An exposed tyrosine at the start of a helix marked the site on the target, an Ead/Ea22-like family protein. The binder was an antibody Fv whose VH and VL loops met around that ring. All structures and binding effects described here were predicted by computation, and none was measured.

Target sequence: MKKFKGTPGPWSGKDVRICRQDRAGLQLGFIMTNDENRVAECEANAHLIAAAPDLLEALQLAEKAMSEGRNVTYPEWYGVINKARAAISKALGEE

Starting Fv: VH: QVQLQESGPGLVKPSQTLSLTCSFSGFSLSDPLEGVGWIRQPSGKGLEWLAHIFGGDETIYNPSLKSRLTISKDTSKNQVSLKITSVTAADTAVYFCAHYVIGLLAFAYWGQGTLVTVSS VL: DIQMTQSTSSLSASVGDRVTITCRASQSIDKTLNWYQQKPGKAVKLLIYYASYLQSGVPSRFSGSGSGTDYTLTISSLQQEDFATYFCQQENPSSSTFGQGTKLEIK

Predicted structure:
């Protein structure tokens, strides 16, 4: 896989903060609003952004499987598909 | 329009080999990612998965039954076969075949089932 | 390996009711769970895959949810055609395990 030169995952998004999941105190950013009617929107945006490393990894695995074509086995496709599903679930805040 | 139909002997004597055939249409095992699985259901009981086979020749067996099971395919005929050796009354069940869809990781389309009774 | 338990073997309900059917895994399964409907004389029907994805052609009154070990199938407003037996199924690359089934009957 191509090397990701940013902050390695996994990340987490909680209370509109984006931070590194395995290290307390390293914050990557905030999604903020003064509008109480948009707090849920900000939380949704935080989930999407926090899933970025997972989405990138899942997409790289999927691209690799597509380029290998007929040589990809069922256990490999099982892994690719479920990695994608897990990344999407995190991005949508569905755990 | 995926369709599957099971066929089997109806009645089999204990200790014999049970042979089942699944005939299907709407997909082909020439695609290595298409799959067919076998599931059985004893009367009044739950479903028990038996085996999968894929167009890429991979086969997967229920570990508790693996020594007695053989799954095979005839891609040109759109058929999958299952053999169960040394049958006993415990093998009496309705047997289903189903299309295993890799994109879903699920048995999306099922046959109606065929009853097999093991009796002397 | 993984056992799937449907603690309720039979439920009685009336048309229009909201019905919830539960399924518990013996260990966390990360949403690798499907739901099926079985009626006598008919082919088994896939309803839900990956815990919450609705299969094509399945009415929107069906929904699935859950994570970890605890999963549910919900029918928001029961219809006459929904009286059937419902099975959960855990999927992994080496095996597949079904729950015992929950029969949904007319009250």
């Amino acid at each position: 896989m191509k090397k990701f030169k940013g902050t390695p995952g996994p990340w987490s998004g909680k209370d509109v903060r984006i931070c590194r999941q395995d290290r307390a105190g390293l914050q990557l950013g905030f999604i903020m609003t003064n509008d109480e009617n948009r707090v849920a929107e900000c939380e949704a945006n935080a989930h999407l952004i926090a899933a970025a490393p997972d989405l990138l990894e899942a997409l790289q695995l999927a691209e690799k499987a597509m380029s290998e074509g007929r040589n990809v086995t069922y256990p490999e496709w099982y892994g690719v598909i479920n990695k994608a599903r897990a990344a999407i679930s995190k991005a949508l805040g569905e755990e | 329009q995926v369709q599957l139909q099971e066929s089997g002997p109806g009645l089999v004597k204990p200790s014999q080999t049970l042979s089942l055939t699944c005939s299907f249409s709407g997909f082909s095992l020439s695609d290595p990612l298409e799959g067919v699985g076998w599931i059985r259901q004893p009367s009044g009981k739950g479903l028990e998965w038996l085996a999968h086979i894929f167009g890429g020749d991979e086969t997967i067996y229920n570990p508790s039954l693996k020594s007695r099971l053989t799954i095979s395919k005839d891609t040109s005929k759109n058929q999958v076969s299952l053999k169960i050796t040394s049958v006993t009354a415990a093998d009496t069940a309705v047997y289903f075949c189903a299309h295993y869809v890799i994109g879903l990781l699920a048995f999306a389309y099922w046959g109606q089932g065929t009853l097999v009774t093991v009796s002397s | 390996d993984i056992q799937m338990t449907q603690s309720t073997s039979s439920l009685s309900a009336s048309v229009g009711d909201r019905v919830t059917i539960t399924c518990r895994a013996s260990q966390s399964i990360d949403k690798t769970l499907n739901w099926y409907q079985q009626k006598p004389g008919k082919a088994v029907k896939l309803l839900i895959y990956y815990a919450s994805y609705l299969q094509s052609g399945v009415p929107s009154r069906f929904s699935g949810s859950g994570s970890g070990t605890d999963y549910t199938l919900t029918i928001s407003s029961l219809q006459q055609e929904d009286f059937a037996t419902y099975f959960c199924q855990q999927e992994n690359p080496s095996s597949s395990t079904f729950g015992q089934g929950t029969k949904l009957e007319i009250k």

Numbering is sequential along each chain, and residues without a VH or VL label belong to the target. At the start, Tyr74 lay among VH Phe54, Ile60, Tyr100 and Ile102 and hydrogen-bonded to VL Glu91. Further along the helix, VH Leu105 covered Tyr78 and Ile81, while Arg85 bonded to the CDR-H3 backbone. Each trial was built on and compared with the best design so far, called the template.

Trial 1 modified the binder through VH Y100L, VH G103L and VL N92S, and its predicted affinity rose. VH Leu100 gave up a hydrogen bond to Tyr74 but still packed against it. VH Leu103 kept the backbone bond to Arg85 and added a nonpolar contact with Ile81, while VL residue 92 stayed marginal. Nearby, VH Leu105 reached Tyr74, VL Thr32 bonded to Tyr78, and VL Lys31 traded its hydrogen bonds for a salt bridge with Glu95. Fuller hydrophobic packing may explain the gain, though no substitution was tested alone. All three were carried forward.

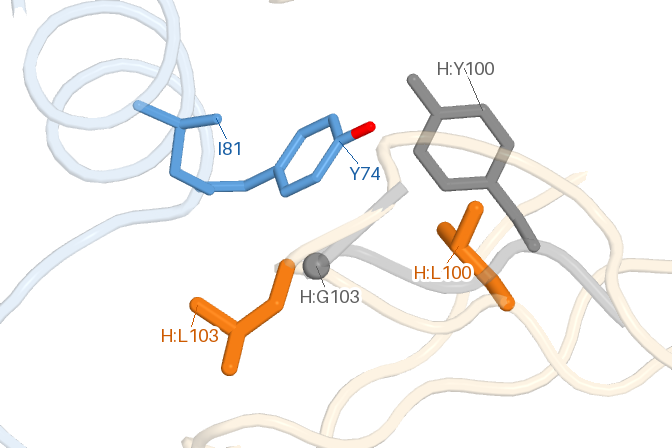
VH G103L and Y100L beside Tyr74 and Ile81, with old side chains gray, new ones orange and target residues blue. Only one of the repeated predictions is pictured each time, with dashes for its possible hydrogen bonds; some don't hold up in repeat predictions, and the text doesn't count them.

In trial 2, VH L105H was predicted to be highly detrimental to binding. The leucine had rested on Tyr74, Tyr78 and Ile81, whereas the variant could not be placed reliably on the target. A polar imidazole probably suited this hydrophobic patch poorly.

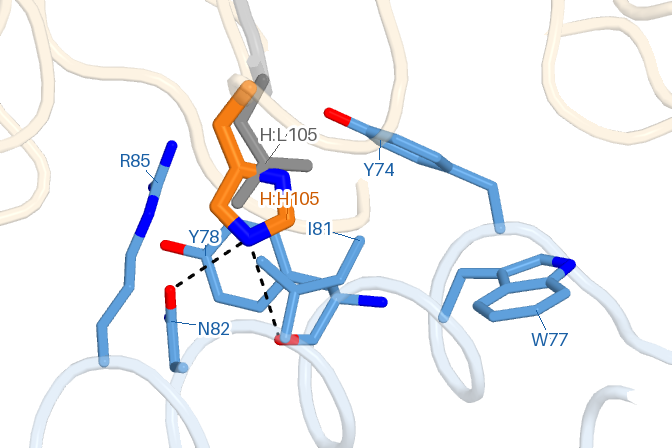
VH L105H among Tyr74, Tyr78, Ile81 and their neighbours.

The VL S92T variant of trial 3 was expected to keep the template's affinity. Threonine, like serine, only grazed Tyr74 and Tyr78. The salt bridge from VL Lys31 to Glu95 disappeared at no evident cost, and the template was retained.

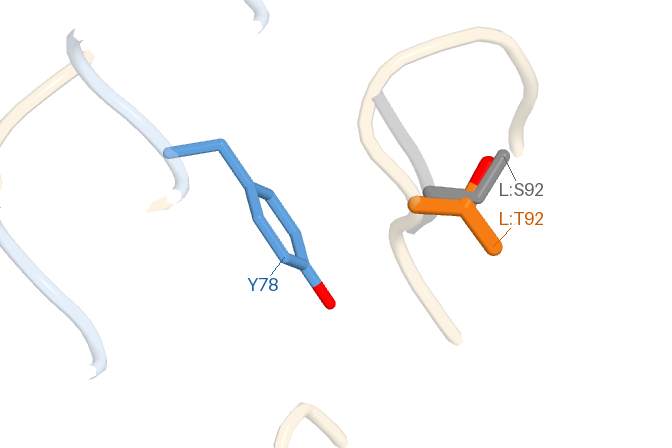
VL S92T beside Tyr78.

With VH D57G, VH L103S and VL T32F introduced in trial 4, computed affinity fell sharply. No dependable complex emerged. VH Asp57 had made no stable contact, but the other substitutions removed the leucine on Ile81 and the hydroxyl near Tyr78, and either loss could have contributed.

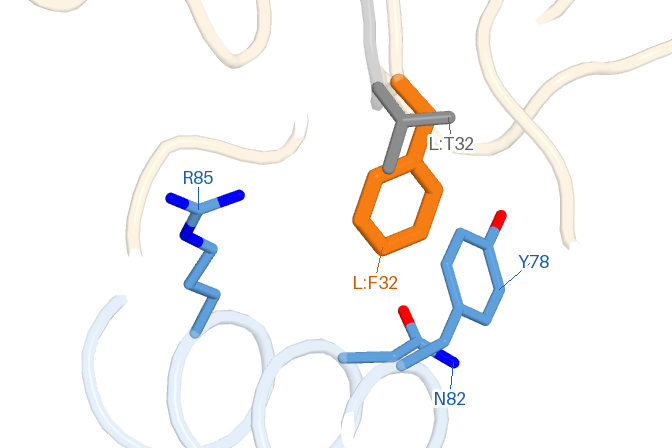
VL T32F near Tyr78, Asn82 and Arg85.

In trial 5, VL D30W appeared to compromise modelled binding severely. The aspartate had only brushed Tyr78 and Asn82, so lost contacts explained little. The bulky indole may not have fitted at this rim, but the variant's placement was too uncertain to tell.

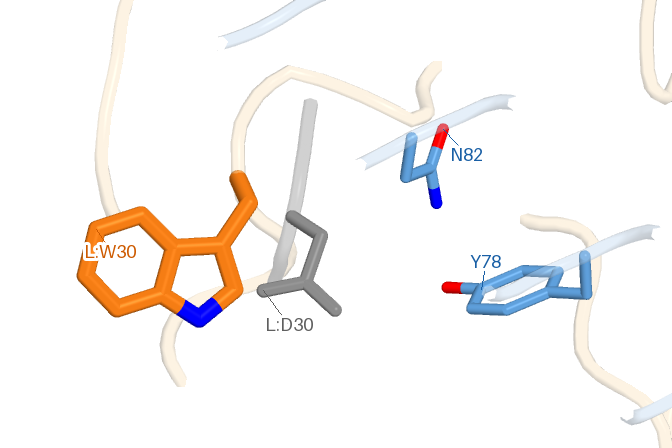
VL D30W near Tyr78 and Asn82, overlaid on the template's pose.

The trial 6 variant, with VH D57W, VH L100Y and VL E91K, was predicted to bind far less avidly than the template. It had no convincing binding mode. VL Glu91 had bonded to both Tyr74 and Tyr78, making its charge reversal a plausible cause, although the effects were not separated.

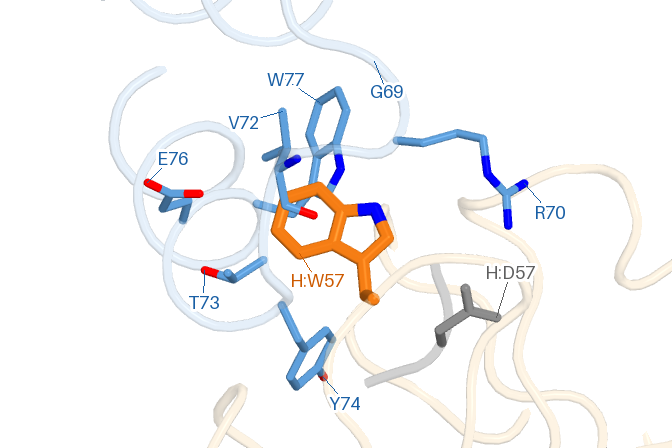
VH D57W near Arg70, Thr73 and Tyr74, overlaid on the template's pose.

Trial 7 altered the binder through VH F54V, and its predicted affinity fell. Phenylalanine had packed against Tyr74, which the shorter valine hardly reached. The target ring apparently benefited from a broad neighbour on this side.

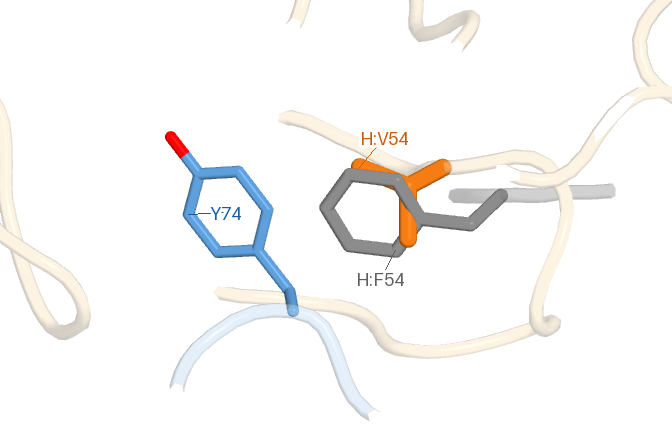
VH F54V beside Tyr74.

For computed binding, VH H52Y in trial 8 was beneficial. Both histidine and tyrosine made only glancing contact with Tyr74, and VL Lys31 and Thr32 lost their contacts with Glu95 and Tyr78, respectively. These changes did not explain the gain, although some later models showed VH Tyr52 packed against Tyr74. The variant became the template.

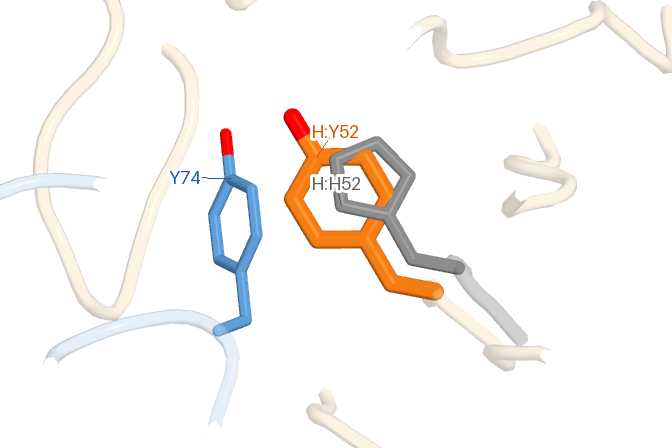
VH H52Y beside Tyr74.

The VL Y50V variant of trial 9 was expected to lose affinity. Both side chains lay against Arg85, so no contact was lost outright. A small, branched, nonpolar residue may have been a poorer partner for the charged arginine.

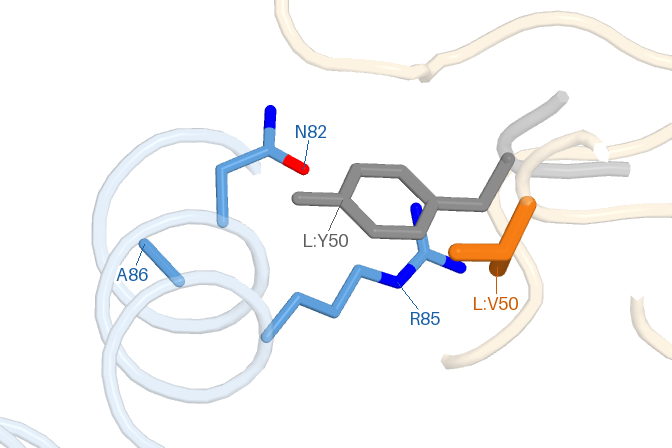
VL Y50V near Asn82, Arg85 and Ala86.

With VL S92N introduced in trial 10, predicted affinity held steady. The restored asparagine skimmed Tyr78, while VH Tyr52 and VL Pro93 settled against Tyr74 and VL Lys31 bonded to Ser89. The template kept serine, but this reversal suggested that the gain in trial 1 had come from one or both VH substitutions.

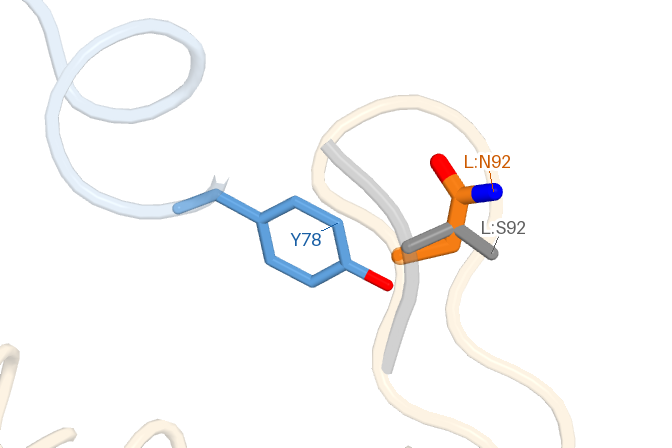
VL S92N beside Tyr78.

In trial 11, VL Y50N appeared neutral for modelled binding and was not adopted. Asparagine lay against Arg85 as tyrosine had. Taken with the valine result, this suggested that a polar group mattered more here than an aromatic ring.

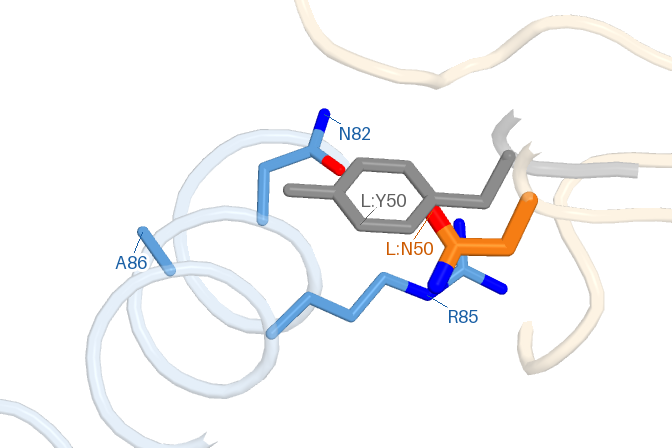
VL Y50N near Asn82, Arg85 and Ala86.

The VH L105W variant of trial 12 was predicted to bind less avidly than the template. Tryptophan retained Tyr74 and Tyr78 but lost Ile81, and the Fv shifted. New bonds formed from the VH backbone to Tyr74, while CDR-H1 let go of Arg70 and Trp77. The indole was probably too large for the space leucine had filled.

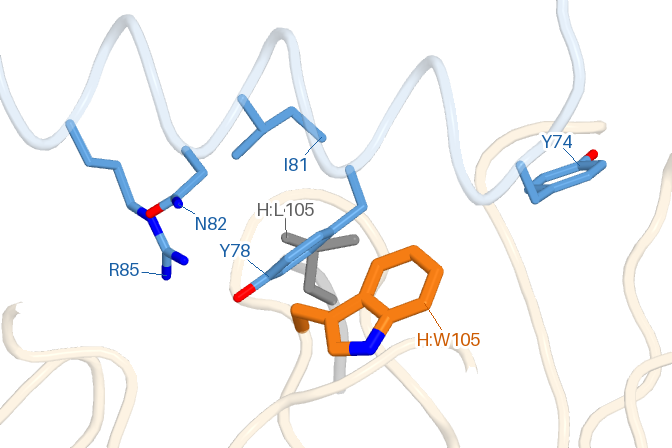
VH L105W among Tyr74, Tyr78 and Ile81.

Trial 13 changed the binder through VH S30E, VH F54W and VL S92I, and its computed affinity dropped steeply. VH residue 30 lost its backbone bond to Arg70. VH Trp54 still met Tyr74, and VL Ile92 gained packing on Tyr78. The lost bond or the added bulk could have been responsible.

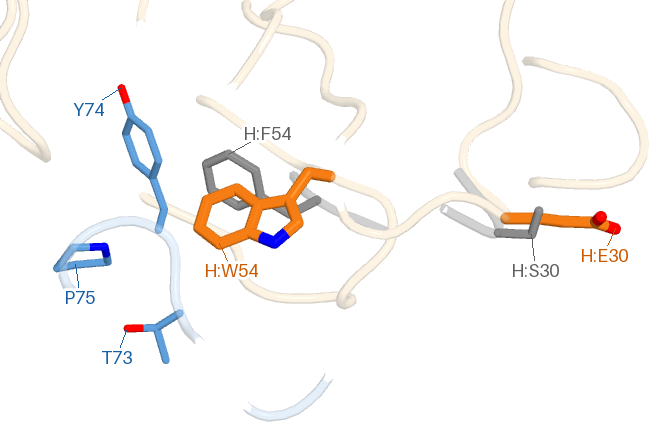
VH F54W and S30E, shown with Thr73, Tyr74 and Pro75.

As far as predicted binding went, VL T32N in trial 14 was neutral. Asparagine hydrogen-bonded to Tyr78 and Asn82, which threonine had scarcely touched. However, VL Glu91 lost its backbone bond to Tyr78, and VH Lys73 came close to the similarly charged Arg70. These effects may have cancelled, and the template stayed unchanged.

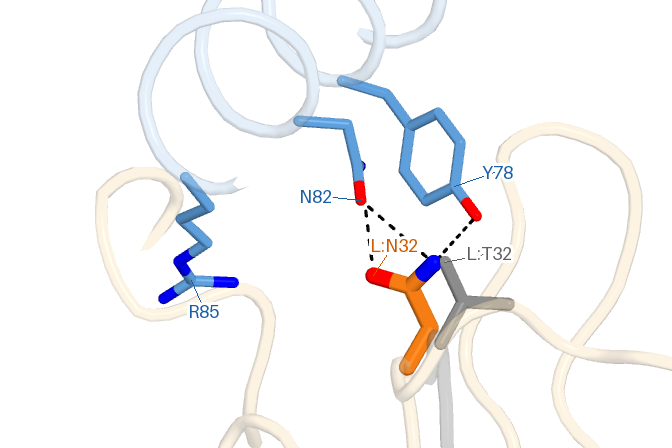
VL T32N near Tyr78, Asn82 and Arg85.

The VH D57Y variant of trial 15 was expected to lose affinity. Aspartate had been at the fringe of Arg70, and tyrosine found no lasting contact. Losing a loose electrostatic attraction was one possible explanation.

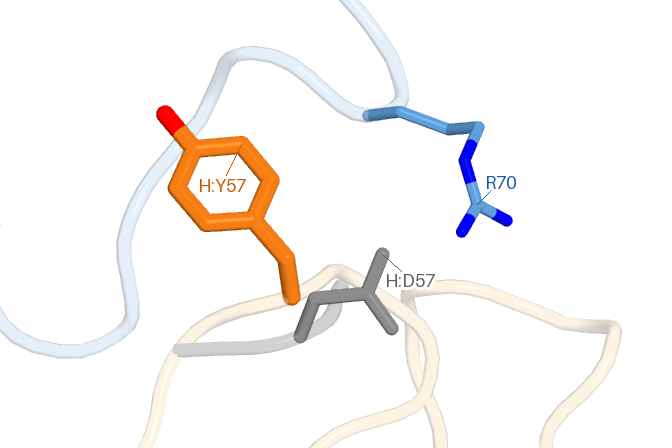
VH D57Y near Arg70.

With VH L103I introduced in trial 16, computed affinity was essentially unchanged. Isoleucine covered Ile81 as leucine had, and its backbone bonded to Arg85. Either aliphatic shape seemed adequate, and leucine was kept.

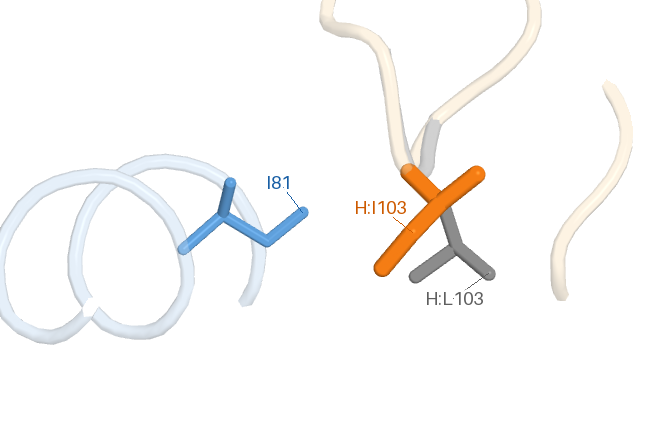
VH L103I beside Ile81.

In trial 17, VH G56N appeared to boost modelled binding. Glycine had hardly reached Arg70, whereas asparagine packed against it and hydrogen-bonded to the backbones of Arg70 and Val72. A short amide can pair with the peptide groups exposed in a loop, which likely secured this edge of the site. The substitution entered the template.

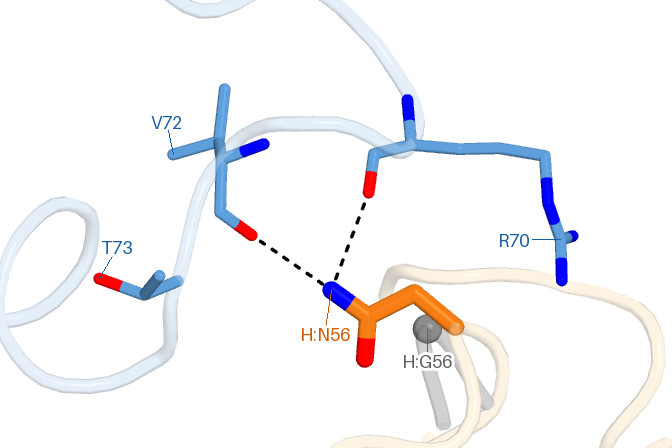
VH G56N beside Arg70, Val72 and Thr73.

The trial 18 variant, with VH Y52L, E58Y and L105Y, was predicted to bind much less avidly than the template. All three replaced residues had packed on Tyr74, and VH Glu58 had also bonded to its backbone. No reliable complex was obtained, perhaps because so much around that tyrosine changed at once.

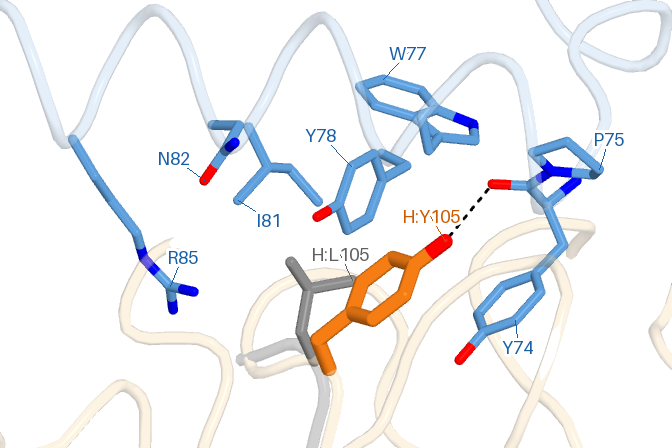
VH L105Y among Tyr74, Tyr78, Ile81 and their neighbours.

The best design came from trial 17 and carried VH H52Y, G56N, Y100L and G103L with VL N92S. It was predicted to bind far better than the starting Fv, with moderate confidence in the modelled interface.

Final Fv: VH: QVQLQESGPGLVKPSQTLSLTCSFSGFSLSDPLEGVGWIRQPSGKGLEWLAYIFGNDETIYNPSLKSRLTISKDTSKNQVSLKITSVTAADTAVYFCAHLVILLLAFAYWGQGTLVTVSS VL: DIQMTQSTSSLSASVGDRVTITCRASQSIDKTLNWYQQKPGKAVKLLIYYASYLQSGVPSRFSGSGSGTDYTLTISSLQQEDFATYFCQQESPSSSTFGQGTKLEIK

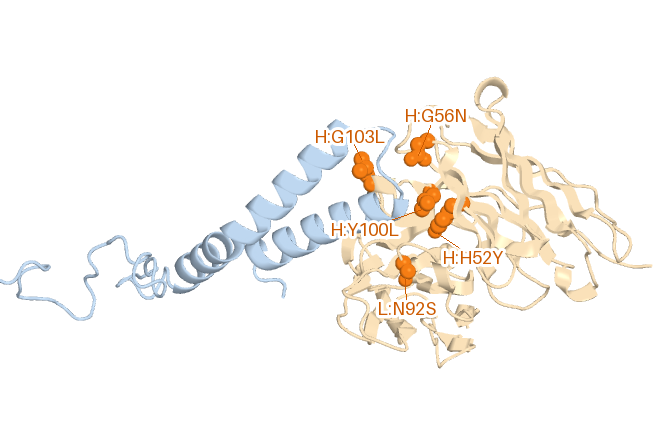
The final complex, with the target pale blue, the binder pale orange and side chains differing from the start as orange spheres.

Overall, the predictions favored enclosing Tyr74 with aromatic residues at VH 52 and 54 and aliphatic ones at VH 60, 100 and 102, supported by hydrogen bonds from VH Glu58 and VL Glu91. Along the helix, they favored leucine at VH 105 against Tyr78 and Ile81, leucine or isoleucine at VH 103, and tyrosine or asparagine at VL 50 beside Arg85. At the Arg70 loop, they preferred asparagine at VH 56 and aspartate at VH 57, while VL 32 and 92 tolerated small polar alternatives. They disfavored histidine or tryptophan at VH 105, valine at VH 54 or VL 50, and large aromatics at VL 30 or VH 57.